# Substitutions at a nanobody interface with an N-acetyltransferase domain-containing protein

Target, an N-acetyltransferase domain-containing protein (possibly one domain of it): MTEYKDSLAESFKAGVTTVRNDKFHRYELHVDGELAVISQFLDKPGHIDFIHTETKPQFNGQGLAKVLAHFALDDVVASGKRIIPHCPYIAAYLKKHEGYEQDVDWPAEMPVGEPDNE

Starting binder, a nanobody (VHH): QVQLQESGGGLVQPGGSLRLSCAASGSISSIFRLGWYRQDPGKGRELVALIYIAGVTEYAGSVKGRFTISRDNAKNTVYLEMSSLKPEDTAVYYCNADDNGIKSPPQNFWGQGTQVTVSS

Predicted starting complex, target first:
């Protein structure tokens, strides 16, 4: 039983959209047109290096950052690149969710700071 | 809106060291990218060093191994430690903040610059 398939189905609730924004170097989740979650990255040769994930406070506690993480990680893998989880949220997500183990290059030092909440 | 103010520039002999500081008027802890650039008169600004919110750093090849960028979020300050200085490091050094966080539209801020002169 895998919870992330259920979360993927929930990402299609009315008004929720996910997108990669290369201009601003981030994945974005919008709720009814309002930006609610971002996951910032660096686009490196062979890698997407996730730097930071942040949820607007009024959208906290709704599981939205998990939805964006799933979208972003799937998009990176589909593009043929590997994941570097410098972002504490993405690192924690990867430790809790199976399926990406072969696509991740863990940084030599553990991510510092706490994940920004969803 | 973040305001940036550089300090610590000056005249130094080749081989010497300087530490530049960039004091921010507000919190830098959520700013995506902070950096130092430098400029000769009549030329564009060139990248010197970057530090990202997760602590990832990048350096121009000409300064790698000699310069170190760091941030102190408690003091809202970015530093550039410069060692083994060469005459070609002479320039005006500018602090930069690229704030593409979630609270506001993406914004880019520059300091006023501080002169570094490396000369005998």
């Amino acid at each position: 039983m895998t919870e992330y398939k259920d979360s993927l189905a929930e990402s299609f609730k009315a008004g929720v959209t996910t997108v990669r924004n290369d201009k601003f170097h981030r994945y974005e989740l919008h709720v009814d047109g309002e930006l609610a979650v971002i996951s910032q990255f660096l686009d490196k040769p062979g890698h997407i290096d996730f730097i930071h994930t942040e949820t607007k406070p009024q959208f906290n506690g709704q599981g939205l950052a998990k939805v964006l993480a799933h979208f972003a990680l799937d998009d990176v893998v589909a593009s043929g690149k590997r994941i570097i989880p410098h972002c504490p949220y993405i690192a924690a997500y990867l430790k809790k969710h199976e399926g990406y183990e072969q696509d991740v290059d863990w940084p030599a030092e553990m991510p510092v700071g706490e994940p920004d909440n969803e | 809106q973040v305001q940036l103010q550089e300090s610590g520039g000056g005249l130094v002999q080749p081989g010497g060291s300087l530490r530049l500081s960039c004091a921010a008027s507000g919190s830098i802890s959520s700013i995506f990218r902070l950096g130092w650039y430098r400029q000769d008169p009549g030329k564009g600004r060139e990248l010197v060093a970057l530090i990202y919110i997760a602590g990832v750093t990048e350096y121009a090849g000409s300064v790698k191994g000699r310069f170190t960028i760091s941030r102190d979020n408690a003091k809202n300050t970015v530093y550039l430690e410069m060692s083994s200085l060469k005459p070609e490091d002479t320039a005006v050094y500018y602090c930069n903040a690229d704030d593409n966080g979630i609270k506001s539209p993406p914004q880019n801020f520059w300091g006023q610059g501080t002169q570094v002169t490396v000369s005998s």

The site comprised target strands bearing Arg26, Ile38, Gln40, Leu42, Ile51, His52 and Glu54, together with helix residues such as Phe24 and the loop residues Lys56 and His86. The binder engaged it through Phe32 in CDR1; Tyr52, Ile53, Ala54 and Val56 in CDR2; and Asn100, Ile102 and Pro106 in CDR3. Numbering was sequential along each chain.

All structures and binding effects described here were computed, not measured. At each step, a script applied substitutions to the best design so far, the incumbent.

## The binder loops and the target strands

Step 1 combined Ile53Ser and Gly101Ser. Ile53 had rested against target Ile51 and His52, while Gly101 had grazed target Arg26, Ile38, Gln40 and Glu54. With both serines, the design likely ranked above the starting binder, and it became the incumbent. The serines made only light contact, but binder Phe32 gained packing against target His25 and Leu42, and Ile102 a backbone hydrogen bond to target Glu54. The benefit may therefore have been indirect.

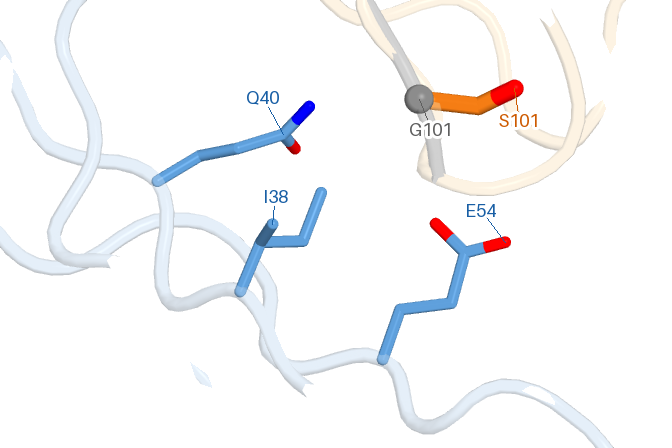
Gly101Ser, with the old residue in gray, the new side chain in orange and target Ile38, Gln40 and Glu54 in blue. These views use one predicted model apiece and draw its polar contacts as dashes; the text counts only contacts that most of the models share.

Step 2 introduced Tyr52Asp and Asn100Thr. Tyr52 had leaned on target Leu42, and Asn100 had hydrogen-bonded to target Arg26, Gln40 and the Phe24 backbone. With these substitutions, the complex was expected to be far less stable. No reliable pose emerged. Placing a charge beside leucine or shortening the hydrogen-bonding side chain could each have contributed.

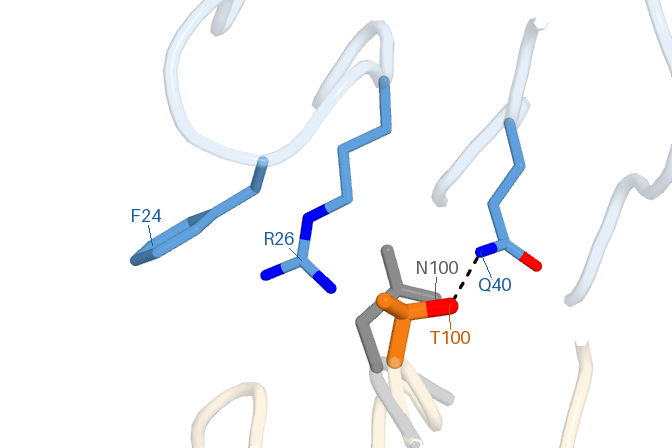
Asn100Thr beside target Phe24, Arg26 and Gln40.

Step 3 made Ser53Leu, Glu58Arg, Ser101Asn and Pro106Ala. Pro106 had packed against target Phe24; the other three had made only glancing contacts. Predicted binding worsened sharply. The binder could not be placed confidently, so loss of the proline ring against an aromatic side chain was only one possible cause.

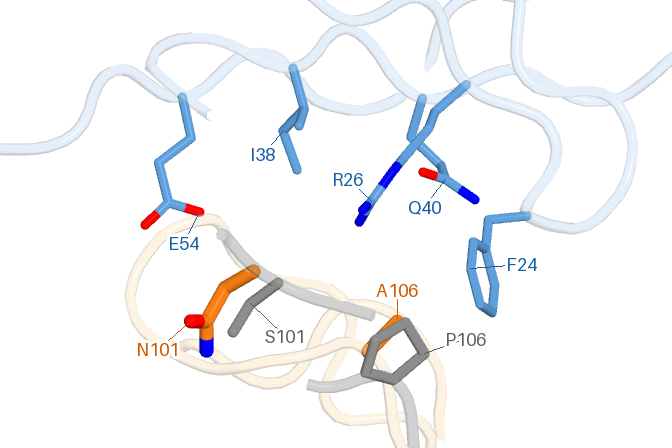
Ser101Asn and Pro106Ala with target Phe24, Arg26, Ile38, Gln40 and Glu54.

Step 4 paired Arg33Asn with the reversion Ser101Gly. Arg33 had lacked a steady target contact, and Ser101 had only brushed the strands. Computed affinity fell far below the incumbent's. No dependable pose was found, and the earlier contacts did not explain the loss.

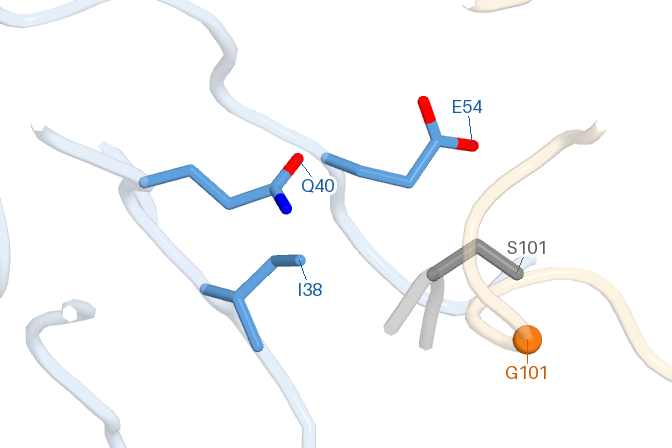
Ser101Gly near target Ile38, Gln40 and Glu54.

Step 5 combined Phe32Tyr, Asn100Ile, Ser101Arg and Ile102Leu. Phe32 had contacted target His25, Gln40 and Leu42, while Ile102 had lain against target Leu35 through Ile38, Glu54 and Lys56. Modeling suggested much looser binding. The geometry was unresolved, but isoleucine could not have supplied the side-chain hydrogen bonds of Asn100, a plausible cost.

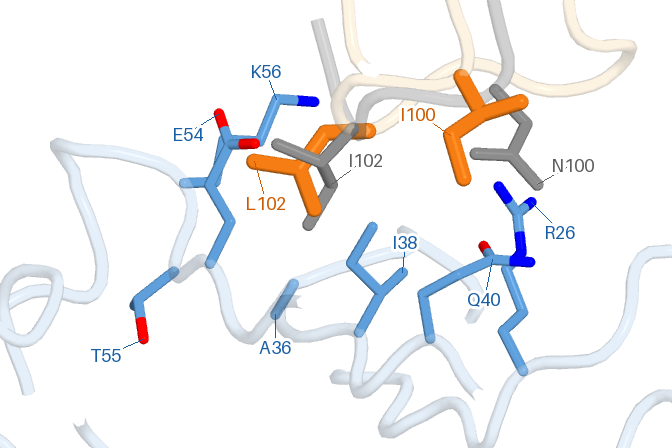
Ile102Leu and Asn100Ile with target Arg26, Ile38, Gln40, Glu54 and Lys56.

Step 6 made Tyr52Phe and Glu58Leu, both near target Leu42, with Asn100Tyr and Ile102Tyr, where the old residues had engaged target Gln40 and Ile38, respectively. This binder likely ranked far below the incumbent. It had no trustworthy pose; two bulky rings may have been more than the CDR3 site could accommodate.

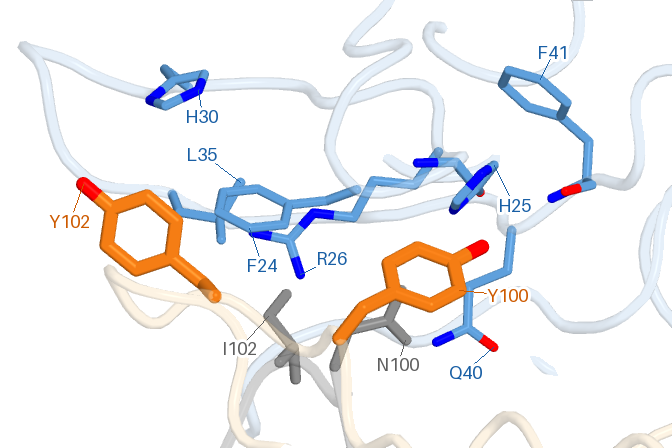
Ile102Tyr and Asn100Tyr laid onto the incumbent's pose, near target Phe24, Arg26, Leu35 and Gln40.

## The surface around target Leu42, Ile51 and His52

Step 7 introduced Phe32Ser, Ser53Asp, Val56Ala and Ser101Gly. Phe32 had covered target His25, Gln40 and Leu42, and Val56 had met target His86. The resulting complex was predicted to be much less stable. In a shifted pose, Ser32 hydrogen-bonded to target Gln40 and Asp53 to target His52, while binder Glu58 paired with target Lys44 but approached the like-charged Asp49. The new bonds apparently did not offset lost packing at binder positions 52, 54 and 56 and a lost bond from Asn100 to target Gln40.

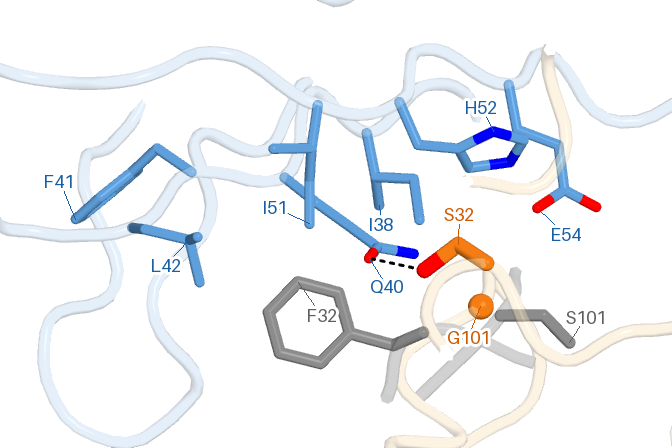
Phe32Ser and Ser101Gly with target Ile38, Gln40, Leu42, His52 and Glu54.

Step 8 paired Ser53Ile with Ala54Lys. Ser53 had skimmed target Gln40, Ile51 and His52, and Ala54 had sat against target Ile51 and His86. Modeled binding worsened. Both new residues contacted target His52, and Lys54 kept target Ile51 but left His86. A long, charged chain may have suited this spot less well than alanine.

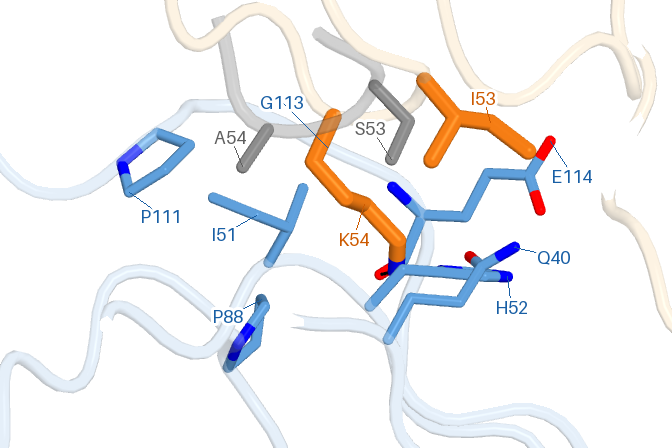
Ala54Lys and Ser53Ile with target Gln40, Ile51, His52 and Pro88.

Step 9 made Tyr52Met and Pro106Ile, replacing rings that had rested on target Leu42 and Phe24, respectively. Predicted affinity decreased greatly. Met52 contacted target Ile51 instead, Ile106 reached target Phe24 and Arg26, and binder Phe32 lost its packing against target His25 and Leu42. Hydrophobic character alone seemed insufficient to replace the original shapes.

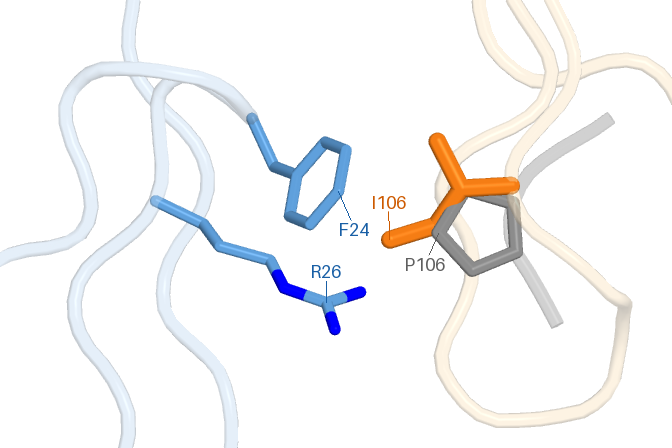
Pro106Ile beside target Phe24 and Arg26.

Step 10 combined Phe32Arg, Tyr52Phe, Ser53Thr and Pro106Ile, altering both aromatic contacts with target Leu42 and the proline contact with target Phe24. The model suggested that binding loosened considerably. No pose was convincing. Burying a charge at position 32 might have been costly, although Pro106Ile had also featured in the previous loss.

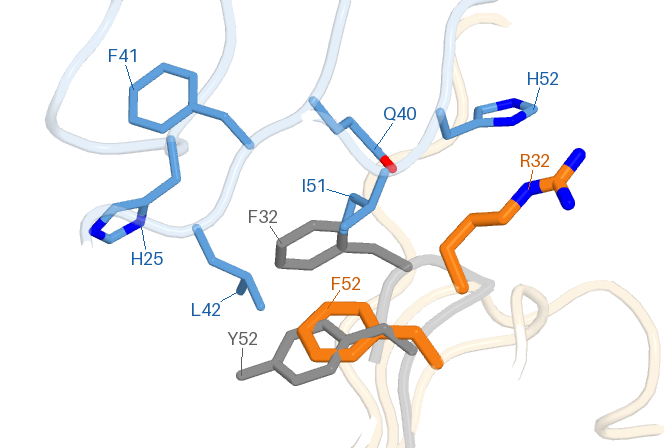
Phe32Arg and Tyr52Phe with target His25, Gln40, Leu42 and Ile51.

## The surroundings of target Gln40 and Glu54

Step 11 introduced Arg33Ser, Ser53Arg, Asp99Leu and Ile102Val. Arg33 and Asp99 had made no persistent target contact and Ser53 only faint ones, while Ile102 had occupied the patch around target Ile38. The variant likely ranked far above the incumbent, and all four substitutions were carried forward. Arg53 packed against target Ile51 and His52, hydrogen-bonded to Gln40 and His52, and formed a salt bridge with target Glu54. Val102 preserved the isoleucine's contacts, and target Arg26 now bonded to the binder's Asn100 side chain and Ser101 backbone. Arginine's aliphatic stem and charged tip offered the likeliest explanation, although its effect was not isolated.

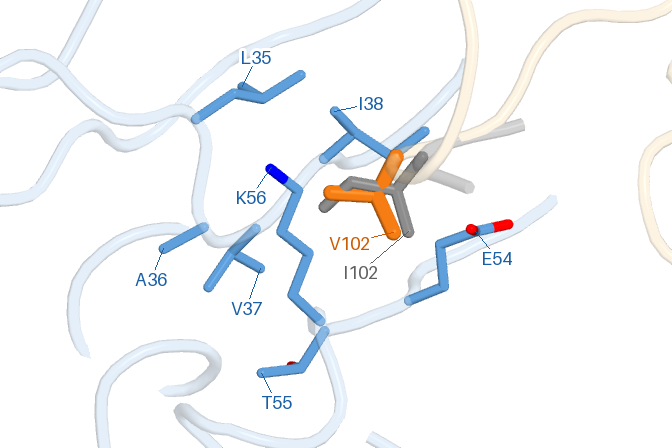
Ile102Val against target Leu35 through Ile38 and Glu54 through Lys56.

Step 12 made Arg53Pro, Glu58Lys, Ser101Gly and Asn108Ser. Arg53 had held its new network and Ser101 its bond to target Arg26; the others had no steady partners. With these changes, the complex was expected to be far less stable. The pose moved, and binder Asn100 lost a bond to target Gln40. Pro53 still touched target Ile51 and His52 but made none of arginine's polar interactions, probably a substantial part of the loss.

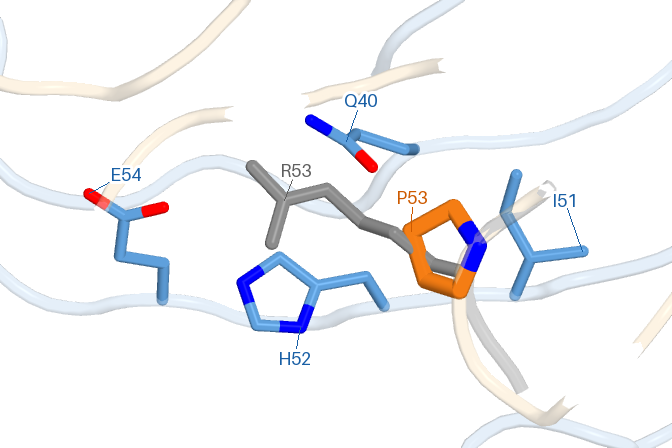
Arg53Pro with target Gln40, Ile51, His52 and Glu54.

Step 13 paired Arg53Met with Ala54Leu, replacing two residues that had shared target Ile51. Predicted binding worsened markedly. Met53 retained only packing against target His52, and Leu54 met target Pro88 instead of Ile51 and His86. Methionine's lack of a charged tip and leucine's extra bulk were both plausible causes.

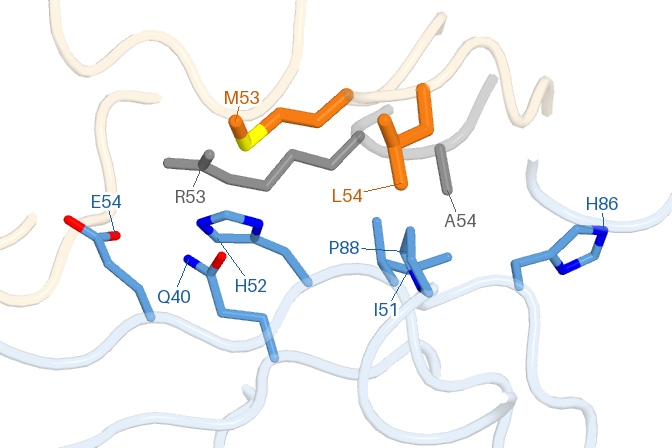
Arg53Met and Ala54Leu with target Gln40, Ile51, His52, Glu54, His86 and Pro88.

Step 14 introduced Arg53Asn and Asn100Lys at two positions that had hydrogen-bonded to target Gln40. Computed affinity dropped far below the incumbent's. No reliable placement was obtained. Asparagine was probably too short to replace Arg53, and Lys100 may have been repelled by target Arg26.

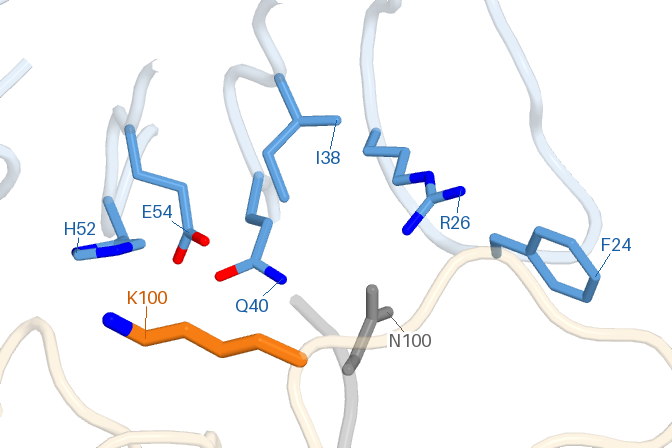
Asn100Lys laid onto the incumbent's pose, near target Phe24, Arg26, Ile38 and Gln40.

Step 15 combined Tyr52Glu, Ser101Leu, Val102Ser and Pro106Tyr. The old residues' partners had included target Leu42, Arg26, Ile38 and Phe24, respectively. Modeling pointed to much looser binding. The pose remained uncertain, but polar side chains at positions 52 and 102 presumably gave up useful nonpolar packing.

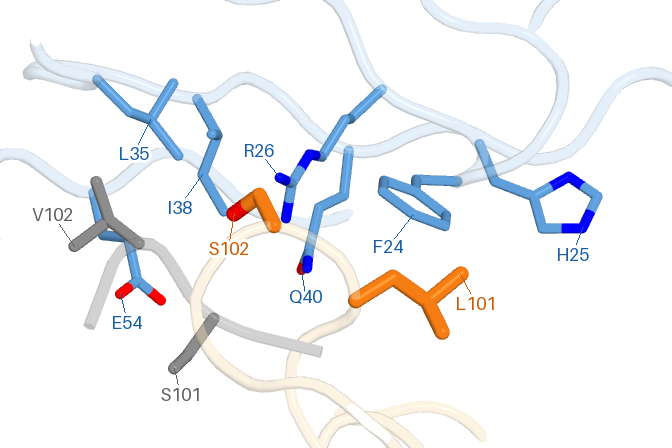
Val102Ser and Ser101Leu laid onto the incumbent's pose, near target Arg26, Leu35, Ile38 and Glu54.

## The interface rim and neighboring binder positions

Step 16 made Ala54Ser and Lys103Glu. Ala54 had contacted target Ile51 and His86, and Lys103 had grazed target Glu54. This binder likely ranked far below the incumbent. Glu103 packed against target Lys56, but Ser54 kept only target Ile51, and binder Arg53 and Val56 lost packing against target Ile51 and Leu42, respectively. Looser CDR2 packing, or an added negative charge near target Glu54, may have been responsible.

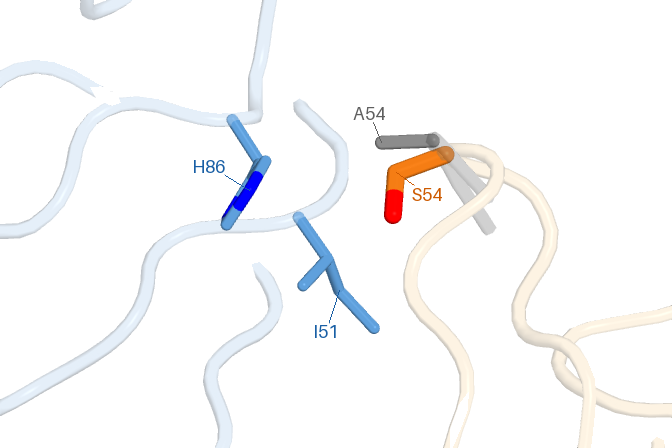
Ala54Ser beside target Ile51 and His86.

Step 17 paired Arg53His with Val56Ile. Arg53 had bridged to target Glu54, and Val56 had touched target Leu42 and His86. The substituted complex was predicted to be less stable. His53 stayed against target Ile51 and His52 without the hydrogen bonds or salt bridge, a likely source of the decline. Ile56 met target His86 and Ile51, and binder Ala54 lost the latter contact.

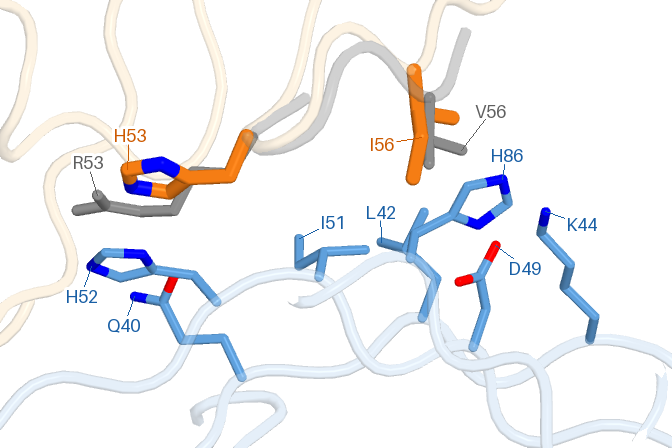
Arg53His and Val56Ile with target Gln40, Leu42, Ile51, His52 and His86.

Step 18 introduced Lys103Tyr and Ser104Thr. Lys103 had only brushed target Glu54, and Ser104 had no regular partner. Predicted binding improved, and the variant became the incumbent. Tyr103 lay against target Lys56 and Pro57, Thr104 lightly touched target Arg26, and binder Pro105 gained contact with target Phe24. This added packing, including the broad tyrosine ring, probably outweighed Val102's lost contacts with target Ala36 and Val37.

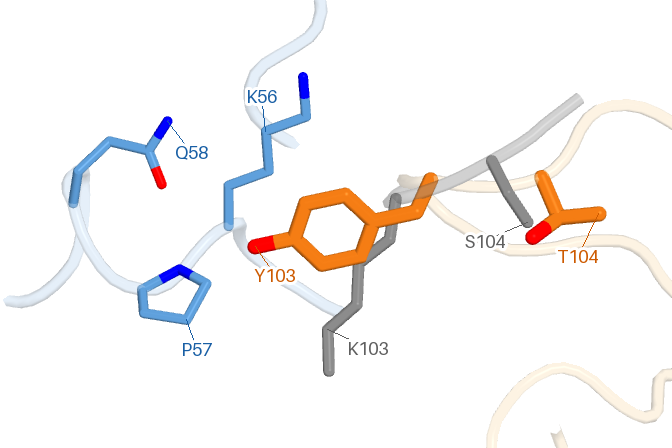
Lys103Tyr and Ser104Thr with target Lys56, Pro57 and Gln58.

Step 19 made Leu34Met and Asp98Val, at positions without steady target contact. Computed affinity decreased relative to the incumbent. Neither new residue engaged the target, yet binder Ala54, Val102 and Tyr103 lost contact with target Ile51, Leu35 and Pro57, respectively. The substitutions may have altered how the loops were supported.

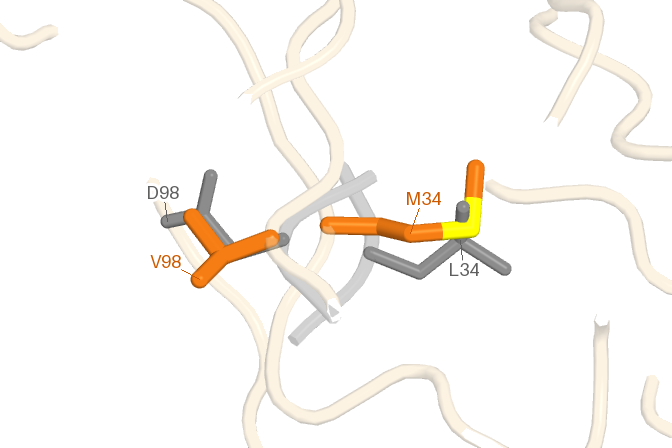
Leu34Met and Asp98Val, with no target residue close enough to be drawn.

## The assembled interface

The step 18 design was the best overall and was predicted to bind far better than the start. It carried Arg33Ser, Ile53Arg, Asp99Leu, Gly101Ser, Ile102Val, Lys103Tyr and Ser104Thr, and its interface was modeled with confidence.

Final binder: QVQLQESGGGLVQPGGSLRLSCAASGSISSIFSLGWYRQDPGKGRELVALIYRAGVTEYAGSVKGRFTISRDNAKNTVYLEMSSLKPEDTAVYYCNADLNSVYTPPQNFWGQGTQVTVSS

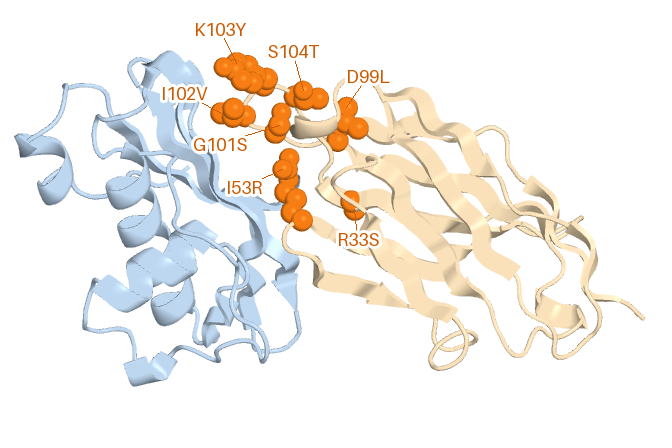
The whole final complex, with the target in pale blue, the binder in pale orange and side chains that differ from the start as orange spheres.

The predictions favored a polar center surrounded by closely fitted packing, although substitutions always came in groups and individual roles remained inferences. At binder position 53 they favored arginine, long enough to lie against target Ile51 and His52 while bonding to Gln40 and Glu54. At position 100 they favored asparagine, bonded to target Phe24, Arg26 and Gln40; no variant replacing it could be placed reliably.

Around that center, the preferred binder set aromatic Phe32 and Tyr52 against target Leu42 and Ile51, and compact Ala54 and Val56 against target His86. In CDR3 it used a small Ser101 near target Arg26, a branched aliphatic residue at 102 against target Ile38, Tyr103 against target Lys56 and Pro57, and Pro105 and Pro106 against target Phe24. The predictions disfavored variants that gave up the polar network of Arg53 or Asn100, replaced the rings at 32, 52 or 106, or made Ala54 larger or more polar.